# A minibinder on the strand and helices of a nematode GH18 domain

The surface covered by this binder has two parts: a stretch of target strand whose backbone is open to hydrogen bonding, and an adjoining helical face rich in aromatic and aliphatic side chains. It belongs to a GH18 domain-containing protein from Acrobeloides nanus.

Target sequence: MALYVDYINVMTYEFHNFAQQNYTGFNSPLFGRKDDYPNETTSNIKDAVQYYVDNGMRKDQIIVGFPTFGRGWTLLSENDTGVHAPCIGKSNGTRYFGWGGGATYADICDMLSKGARRVFDNEAKVPYLVLGKQWFSYDDEESYQIKVYLFLHINSIGFSSIG

Starting binder, 69 residues: MTKEEKVEAVMKELLIFLKAEEQYQKNAGRPSDESEIKLRIRVTDDYYIVELEGPGGLSARLRLPKKDD

Folding the sequences together gives this model.
């Protein structure tokens, strides 16, 4: 594979969305979480990139995509809002993402300005927000900074040497 | 450059792309596409060449020394 491919674009997002599952999850998690279900332990950026490296791609052949959009769900209950929280379906349509199930960065900022609660997950290194029964996984300055740091300075992103 | 300064340089460009997309969405008033900021890092003897590509044809290229201060 690597001998015949100059570069690949890895879509390092859509790891979890409302079409796949009726519980919350991250769109673009950097690392796995200890609570990952057995079939989802590699649904994260680090493991996805590692897969290509293990199959002969050099890091300089891999282009990673950081999403500017989030993915969202409607929670079953406002009292259960964490990762894996039960959901009744996709998130409501937003101003810039009218079919629902997603939100642009502008939509995320708008919801935060209206009092959405931000939670940063220290395992996956990405935030989510909660506004009533609306739950969104997204990226922001903090999560982008951590991702950039990893790709720029941790030579072994996608290798086992990342702690 | 320190490791932190190198990250800050990349982030400065990335945040410009993010802000530009936000402004475009507000001005256009239409549903957005699923968009991404692409990152590619090439390595030379003395430098990392960091290439960013954003929505709307935005791009940036940075040359960062491999040696940390």
């Amino acid at each position: 594979m690597a001998l015949y491919v100059d570069y690949i674009n890895v879509m390092t997002y859509e790891f979890h969305n409302f079409a796949q599952q009726n519980y919350t999850g991250f769109n673009s998690p950097l690392f796995g979480r200890k609570d990952d279900y057995p079939n989802e332990t590699t649904s994260n950026i680090k493991d996805a990139v590692q897969y290509y490296v293990d199959n002969g791609m050099r890091k300089d052949q891999i282009i990673v995509g950081f999403p500017t959009f989030g993915r969202g769900w409607t929670l079953l209950s406002e009292n259960d809002t964490g990762v894996h929280a039960p959901c009744i379906g996709k998130s409501n349509g937003t101003r810039y993402f009218g079919w629902g199930g997603g939100a642009t960065y502008a939509d995320i900022c708008d919801m935060l300005s209206k009092g959405a609660r931000r939670v940063f997950d220290n395992e996956a290194k990405v935030p989510y927000l909660v506004l009533g029964k609306q739950w969104f996984s997204y990226d922001d300055e903090e999560s982008y900074q951590i991702k950039v740091y990893l790709f720029l300075h941790i030579n072994s992103i996608g290798f086992s040497s990342i702690g | 450059m320190t490791k932190e300064e190198k990250v800050e340089a990349v982030m400065k460009e990335l945040l410009i792309f993010l802000k530009a997309e936000e402004q475009y969405q507000k001005n256009a008033g239409r549903p957005s596409d699923e968009s991404e900021i692409k990152l590619r890092i090439r390595v030379t003897d003395d430098y990392y060449i960091v290439e960013l590509e954003g929505p709307g044809g935005l791009s940036a290229r940075l040359r960062l020394p491999k040696k940390d201060d």

The binder's first helix lies across target Y105, A106 and the helix that carries E141 to H153. A loop then leads into its first strand, which pairs with the backbone of target V64 and F66. All structures and binding outcomes here are computational predictions, evaluated in silico rather than measured. Each variant is made from the best design so far, called the parent, and compared with it.

## The loop and the entry to the first strand

E34I, in the binder's loop, scores far below the parent. The original glutamate rests against target F69 and F97 and forms a salt bridge with R71, although it also lies near the like-charged target E14. Isoleucine might suit the aromatic rings but cannot pair with arginine, and the model finds no reliable placement for this variant.

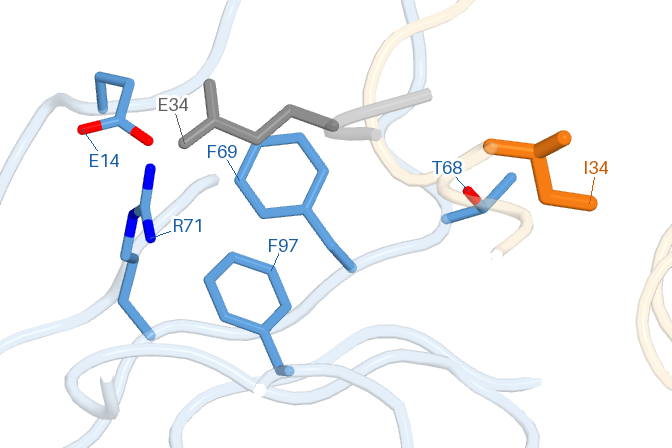
E34I laid onto the parent's pose near target E14, T68, F69, R71 and F97, with the old side chain gray, the new one orange and the target's residues blue. Throughout, dashed lines are the polar contacts of just the one model drawn; only those that persist from model to model count as bonds in the text.

With E34N, computed binding also drops steeply, and again the pose is uncertain. Asparagine is polar, but shorter than glutamate and uncharged. Since both neutral replacements fare poorly, the attraction to target R71 probably outweighs any repulsion from target E14.

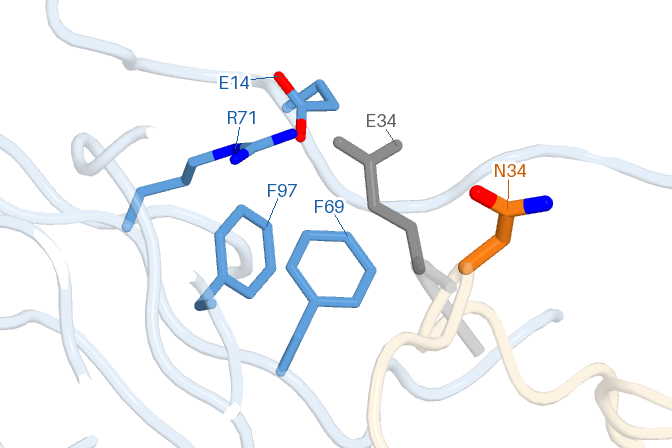
E34N laid onto the parent's pose, with target E14, F69, R71 and F97.

R30K, earlier in the same loop, is favored by the calculation and becomes the parent. The arginine has no lasting contact with the target, and the lysine only grazes target Y96. Both are positively charged, and so small a change in contacts does not explain the gain.

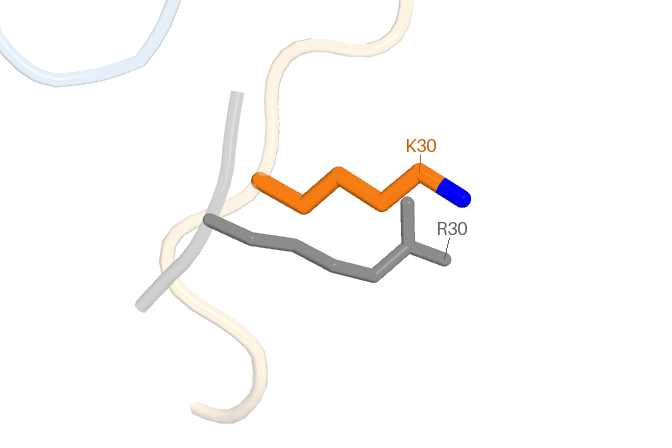
R30K, with no target residue close enough to be drawn.

E36V, at the start of the binder's first strand, is predicted to bind more tightly and is carried forward. Glutamate hydrogen-bonds to target Y13 and leans against it; valine gives up the bond but touches both Y13 and G65. A small β-branched residue plausibly suits this spot by favoring strand geometry and covering the ring without burying a charge. Other contacts shift too: binder Q25 gains a hydrogen bond to the backbone of target A106, while binder E21 loses one to target T68.

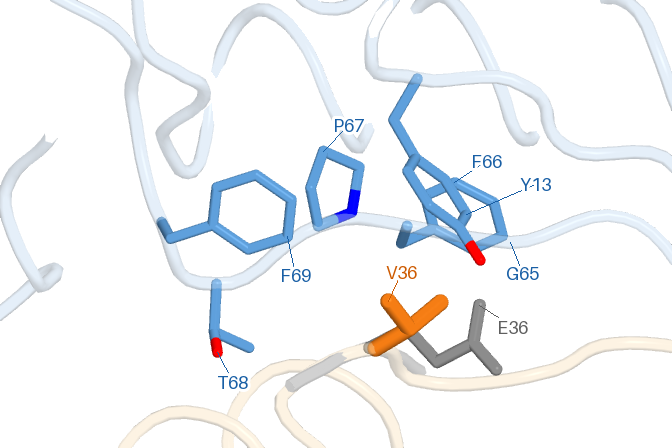
E36V beside target Y13, G65, F66, P67, T68 and F69.

## The paired strands

K38L is strongly disfavored by the calculation. The binder's lysine lies along target I63, whereas leucine meets target Y13 in a shifted pose. The backbone of binder I37 now bonds with target T68, and the start of the binder's helix loses contact with target H153. A hydrophobic neighbor such as I63 is evidently no guarantee that leucine will fit.

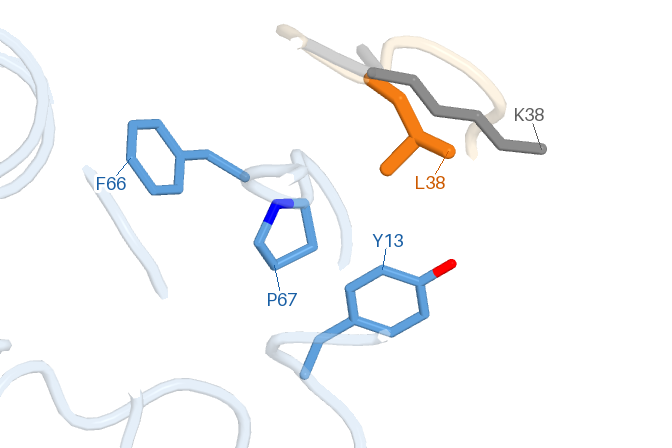
K38L with the old binder laid onto the new pose, showing target Y13, F66 and P67.

I37T sends computed binding sharply down. In the parent, isoleucine sits against target T68 while its backbone pairs with target F66. With threonine the pairing slips by two residues: binder T37 bonds to target T68, binder L39 to target F66, and binder I41 to target V64. Threonine keeps the β-branch, so isoleucine's larger nonpolar surface may be what holds the original register.

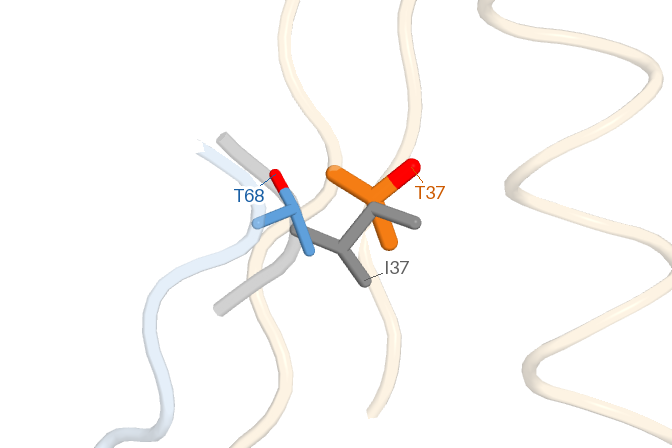
I37T with the old binder laid onto the new pose, showing target T68.

## The middle of the helix

L18G underperforms in silico by a wide margin. This binder leucine nestles among target T68, Y105 and Y144, and glycine retains none of those contacts. Nearby, binder Q25 loses its hydrogen bonds to target T104 and A106. The likely cost is an unfilled hydrophobic site, perhaps compounded by glycine's tendency to loosen a helix.

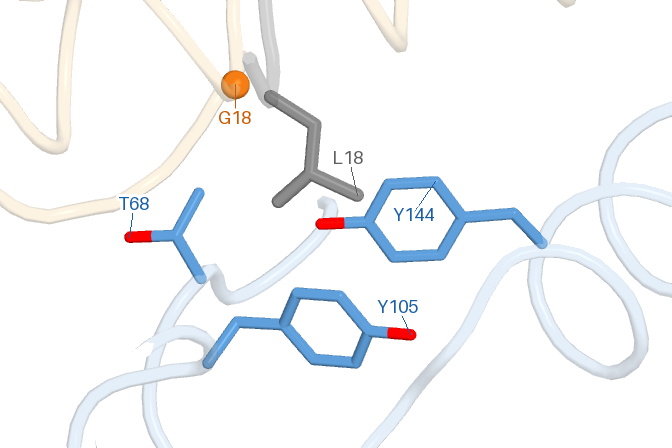
L18G among target T68, Y105 and Y144.

For M11A, two turns earlier in the binder's helix, the prediction is weaker binding. Methionine spreads over target E141, Y144 and Q145, but alanine reaches only Q145. A long, flexible side chain seems useful here because it can cover both the tyrosine ring and the carbon stems of polar residues.

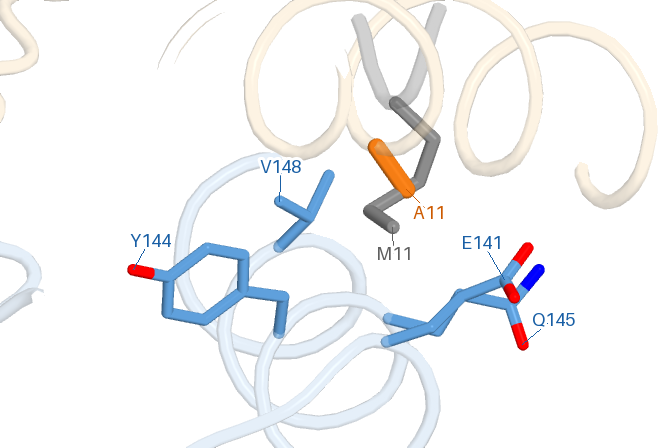
M11A facing target E141, Y144, Q145 and V148.

## Around target T68 and A106

S35P, in the binder's loop just before the strand, outperforms the parent in silico and replaces it. Proline preserves the backbone hydrogen bonding that serine makes with target T68 and adds contact with target F69. Binder K26 also comes to rest on target A106. The proline ring offers nonpolar surface to the phenylalanine and may also stiffen the loop in a shape suited to pairing.

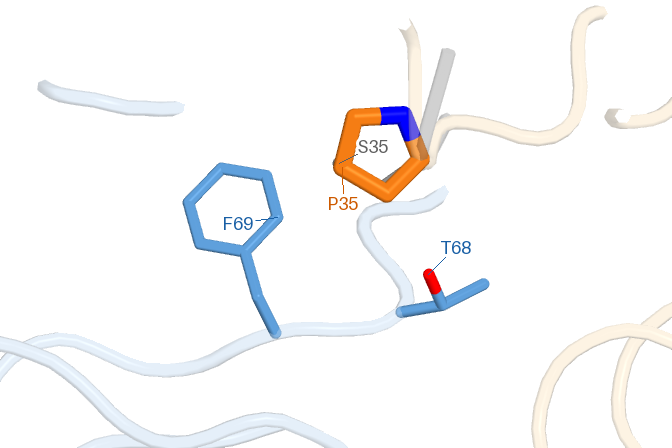
S35P next to target T68 and F69.

I37W scores far below this new parent. No dependable pose emerges, leaving it unclear what becomes of isoleucine's contact with target T68 and its backbone bond to F66. Tryptophan is probably too bulky. Together with the threonine variant, it suggests that both size and hydrophobicity matter at this strand position.

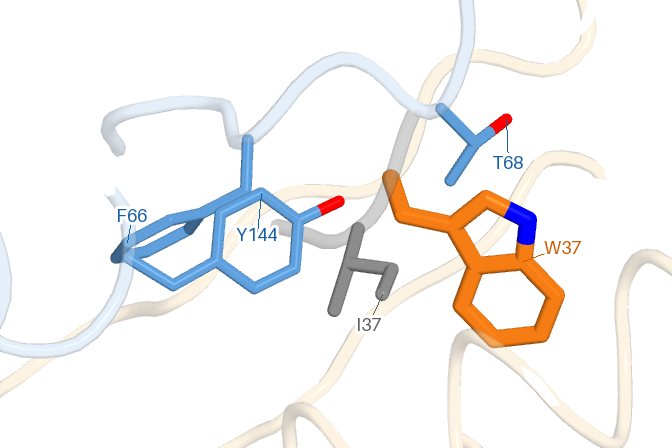
I37W laid onto the parent's pose, with target F66, T68 and Y144.

K26R, near the end of the binder's helix, leaves computed binding essentially unchanged, so lysine stays. Both residues lie against target Y96 and A106, and arginine adds a salt bridge to target D110. A charge pair at the rim of an interface may earn little, since water already solvates both partners well.

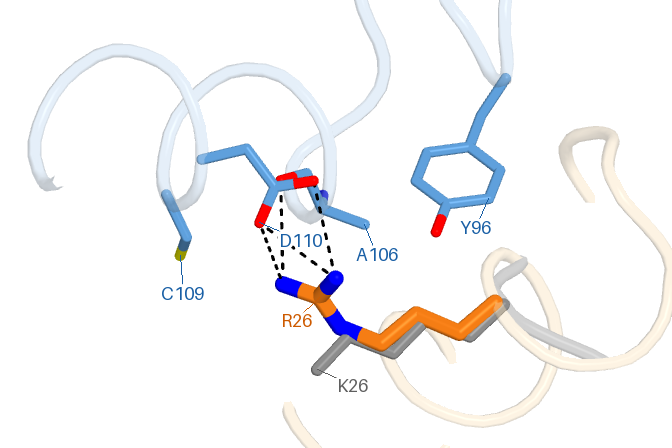
K26R near target Y96, A106, C109 and D110.

## Along the outer face of the strand

K38S is predicted to bind much more weakly. Where lysine rests firmly on target I63, the short serine only brushes I63, V64 and G65. Contacts between the binder's helix and target Y105 and A106 also thin out. Lost reach could contribute, but the edit removes a positive charge as well.

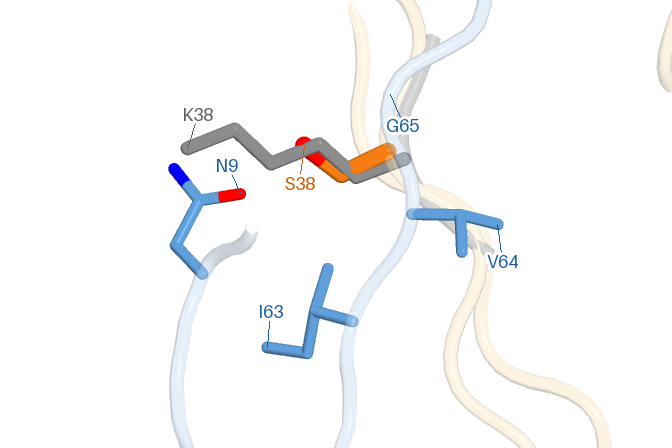
K38S with target N9, I63, V64 and G65.

R42V scores about level with the parent and is not kept. Farther along the binder's strand, this arginine makes only glancing contact with target Y7 and D60, and valine makes none that persists. The position appears to lie outside the working interface.

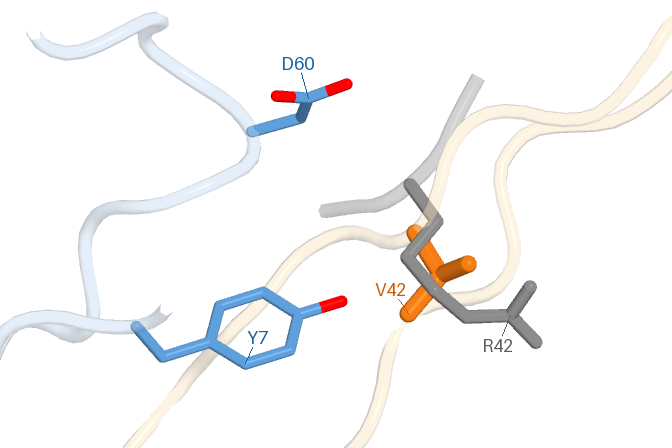
R42V near target Y7 and D60.

The calculation is similarly indifferent to R40K, and the binder retains arginine. Lysine keeps the contacts with target Y7 and I63 but drops the hydrogen bond to Y7. That bond seems dispensable, at least when a long, positive side chain still covers the same surface.

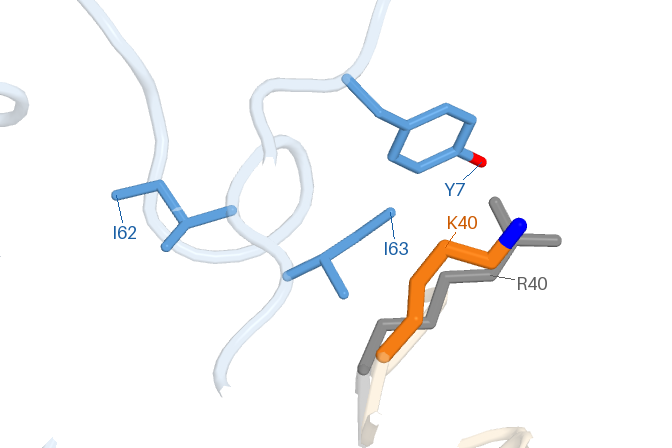
R40K beside target Y7, I62 and I63.

K38Q lowers computed binding greatly. Glutamine keeps the contact with target I63 and even adds a hydrogen bond to target N9, though binder E21 and K26 lose their contacts with target T68 and A106, respectively. Touching I63 is therefore not sufficient. Leucine, serine and glutamine all lack lysine's charge and full length, so either could matter, but no salt bridge is seen that would settle the question.

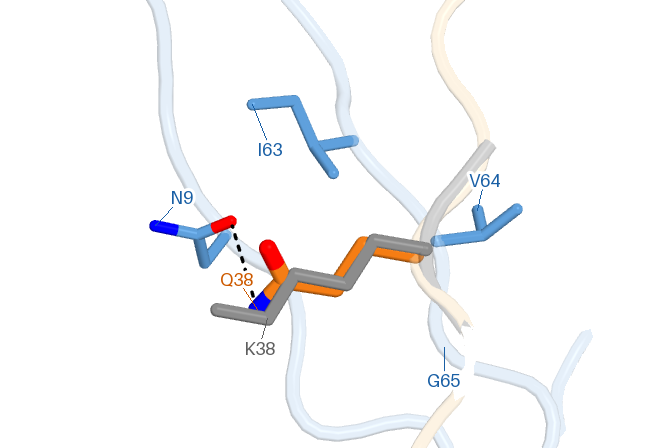
K38Q with target N9, I63, V64 and G65.

## The face of the target's long helix

E22M, in the binder's helix, is heavily disfavored by the calculation. Glutamate lies against target Y105 and A106; methionine keeps Y105 but meets D140 and Y144 as the pose shifts. Binder M11 loses target E141 and Y144, and binder V10 loses target V148. The extra hydrophobic side chain may draw the helix into a poorer arrangement, which new hydrogen bonds from binder E4 to target Y149 and H153 do not offset.

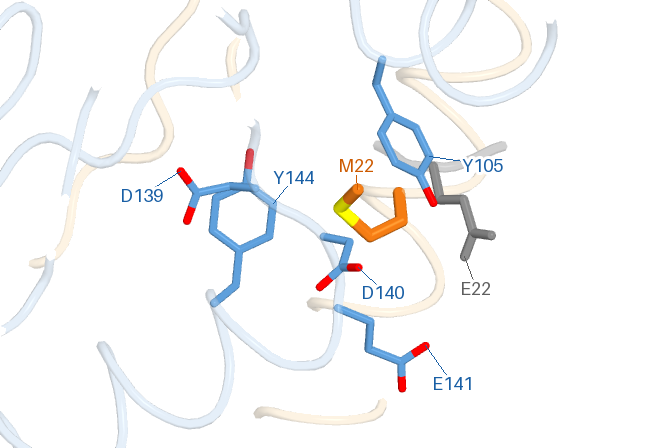
E22M with the old binder laid onto the new pose, showing target Y105, D139, D140, E141 and Y144.

L64E, in the binder's third strand, scores below the parent. Leucine touches target L152, and glutamate makes no stable contact in its place. Binder V10 and V50 pick up contact with L152, while binder K26 lets go of target Y96 and A106. A carboxylate is presumably a poor neighbor for this nonpolar patch.

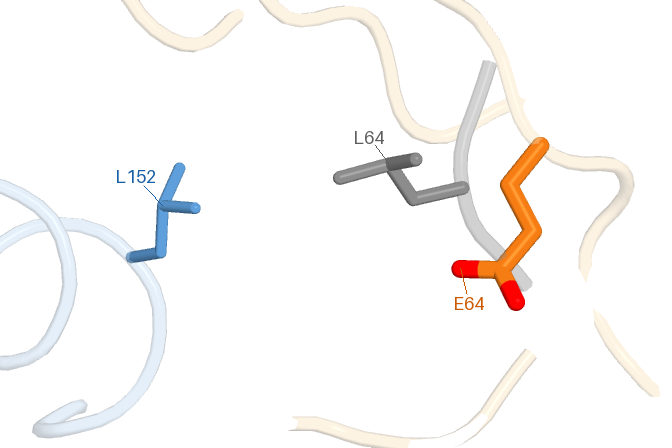
L64E near target L152.

V10L makes no appreciable difference to predicted binding, and valine remains. The binder's helix touches target V148 with either residue, and leucine extends to target L152 as well. The added contact may be redundant, since binder I41 and L64 already cover L152.

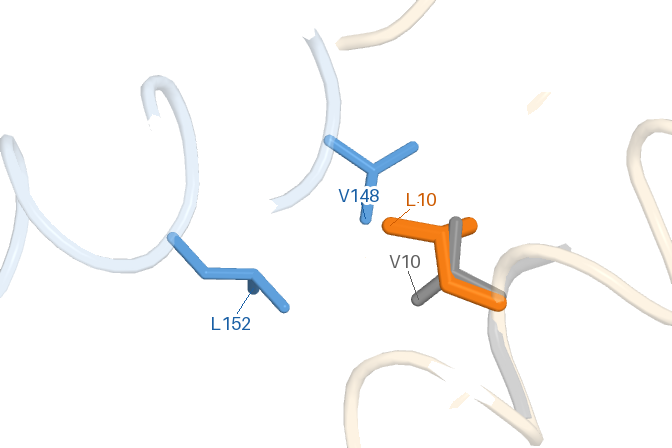
V10L facing target V148 and L152.

## The interface as a whole

The best design carries R30K/S35P/E36V. It scores far above the starting binder, and its interface is predicted with confidence.

Final sequence: MTKEEKVEAVMKELLIFLKAEEQYQKNAGKPSDEPVIKLRIRVTDDYYIVELEGPGGLSARLRLPKKDD

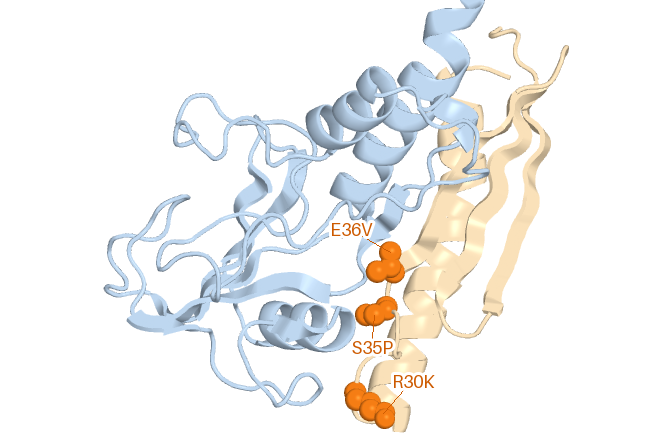
The final complex, with the target pale blue, the binder pale orange and the side chains that differ from the start as orange spheres.

The predictions favor a binder that holds its strand in register, with backbone bonds from binder positions 35, 37 and 39 to target T68, F66 and V64. Compact nonpolar residues suit the entry to that strand: proline at 35 against target F69, valine at 36 against target Y13, and isoleucine at 37 against target T68. Flanking them, the calculation prefers glutamate at 34, near target R71, and lysine at 38, over target I63.

Against the target's helices, the predictions favor substantial hydrophobic side chains: binder L18 between target Y105 and Y144, binder M11 across target E141 to Q145, and binder L64 on target L152. Glutamate is preferred to methionine at binder position 22, and lysine to arginine at 30, the latter for no clear reason. Binder positions 10, 26, 40 and 42 tolerate the replacements tried.

The changes to avoid, by these calculations, are neutralizing binder E34 or K38, trimming the hydrophobic anchors of the helix, making position 37 polar or bulky, and placing a negative charge beside target L152. An added hydrogen bond, salt bridge or nonpolar contact does not by itself promise tighter predicted binding, particularly if it comes with a shift in the strand or helix.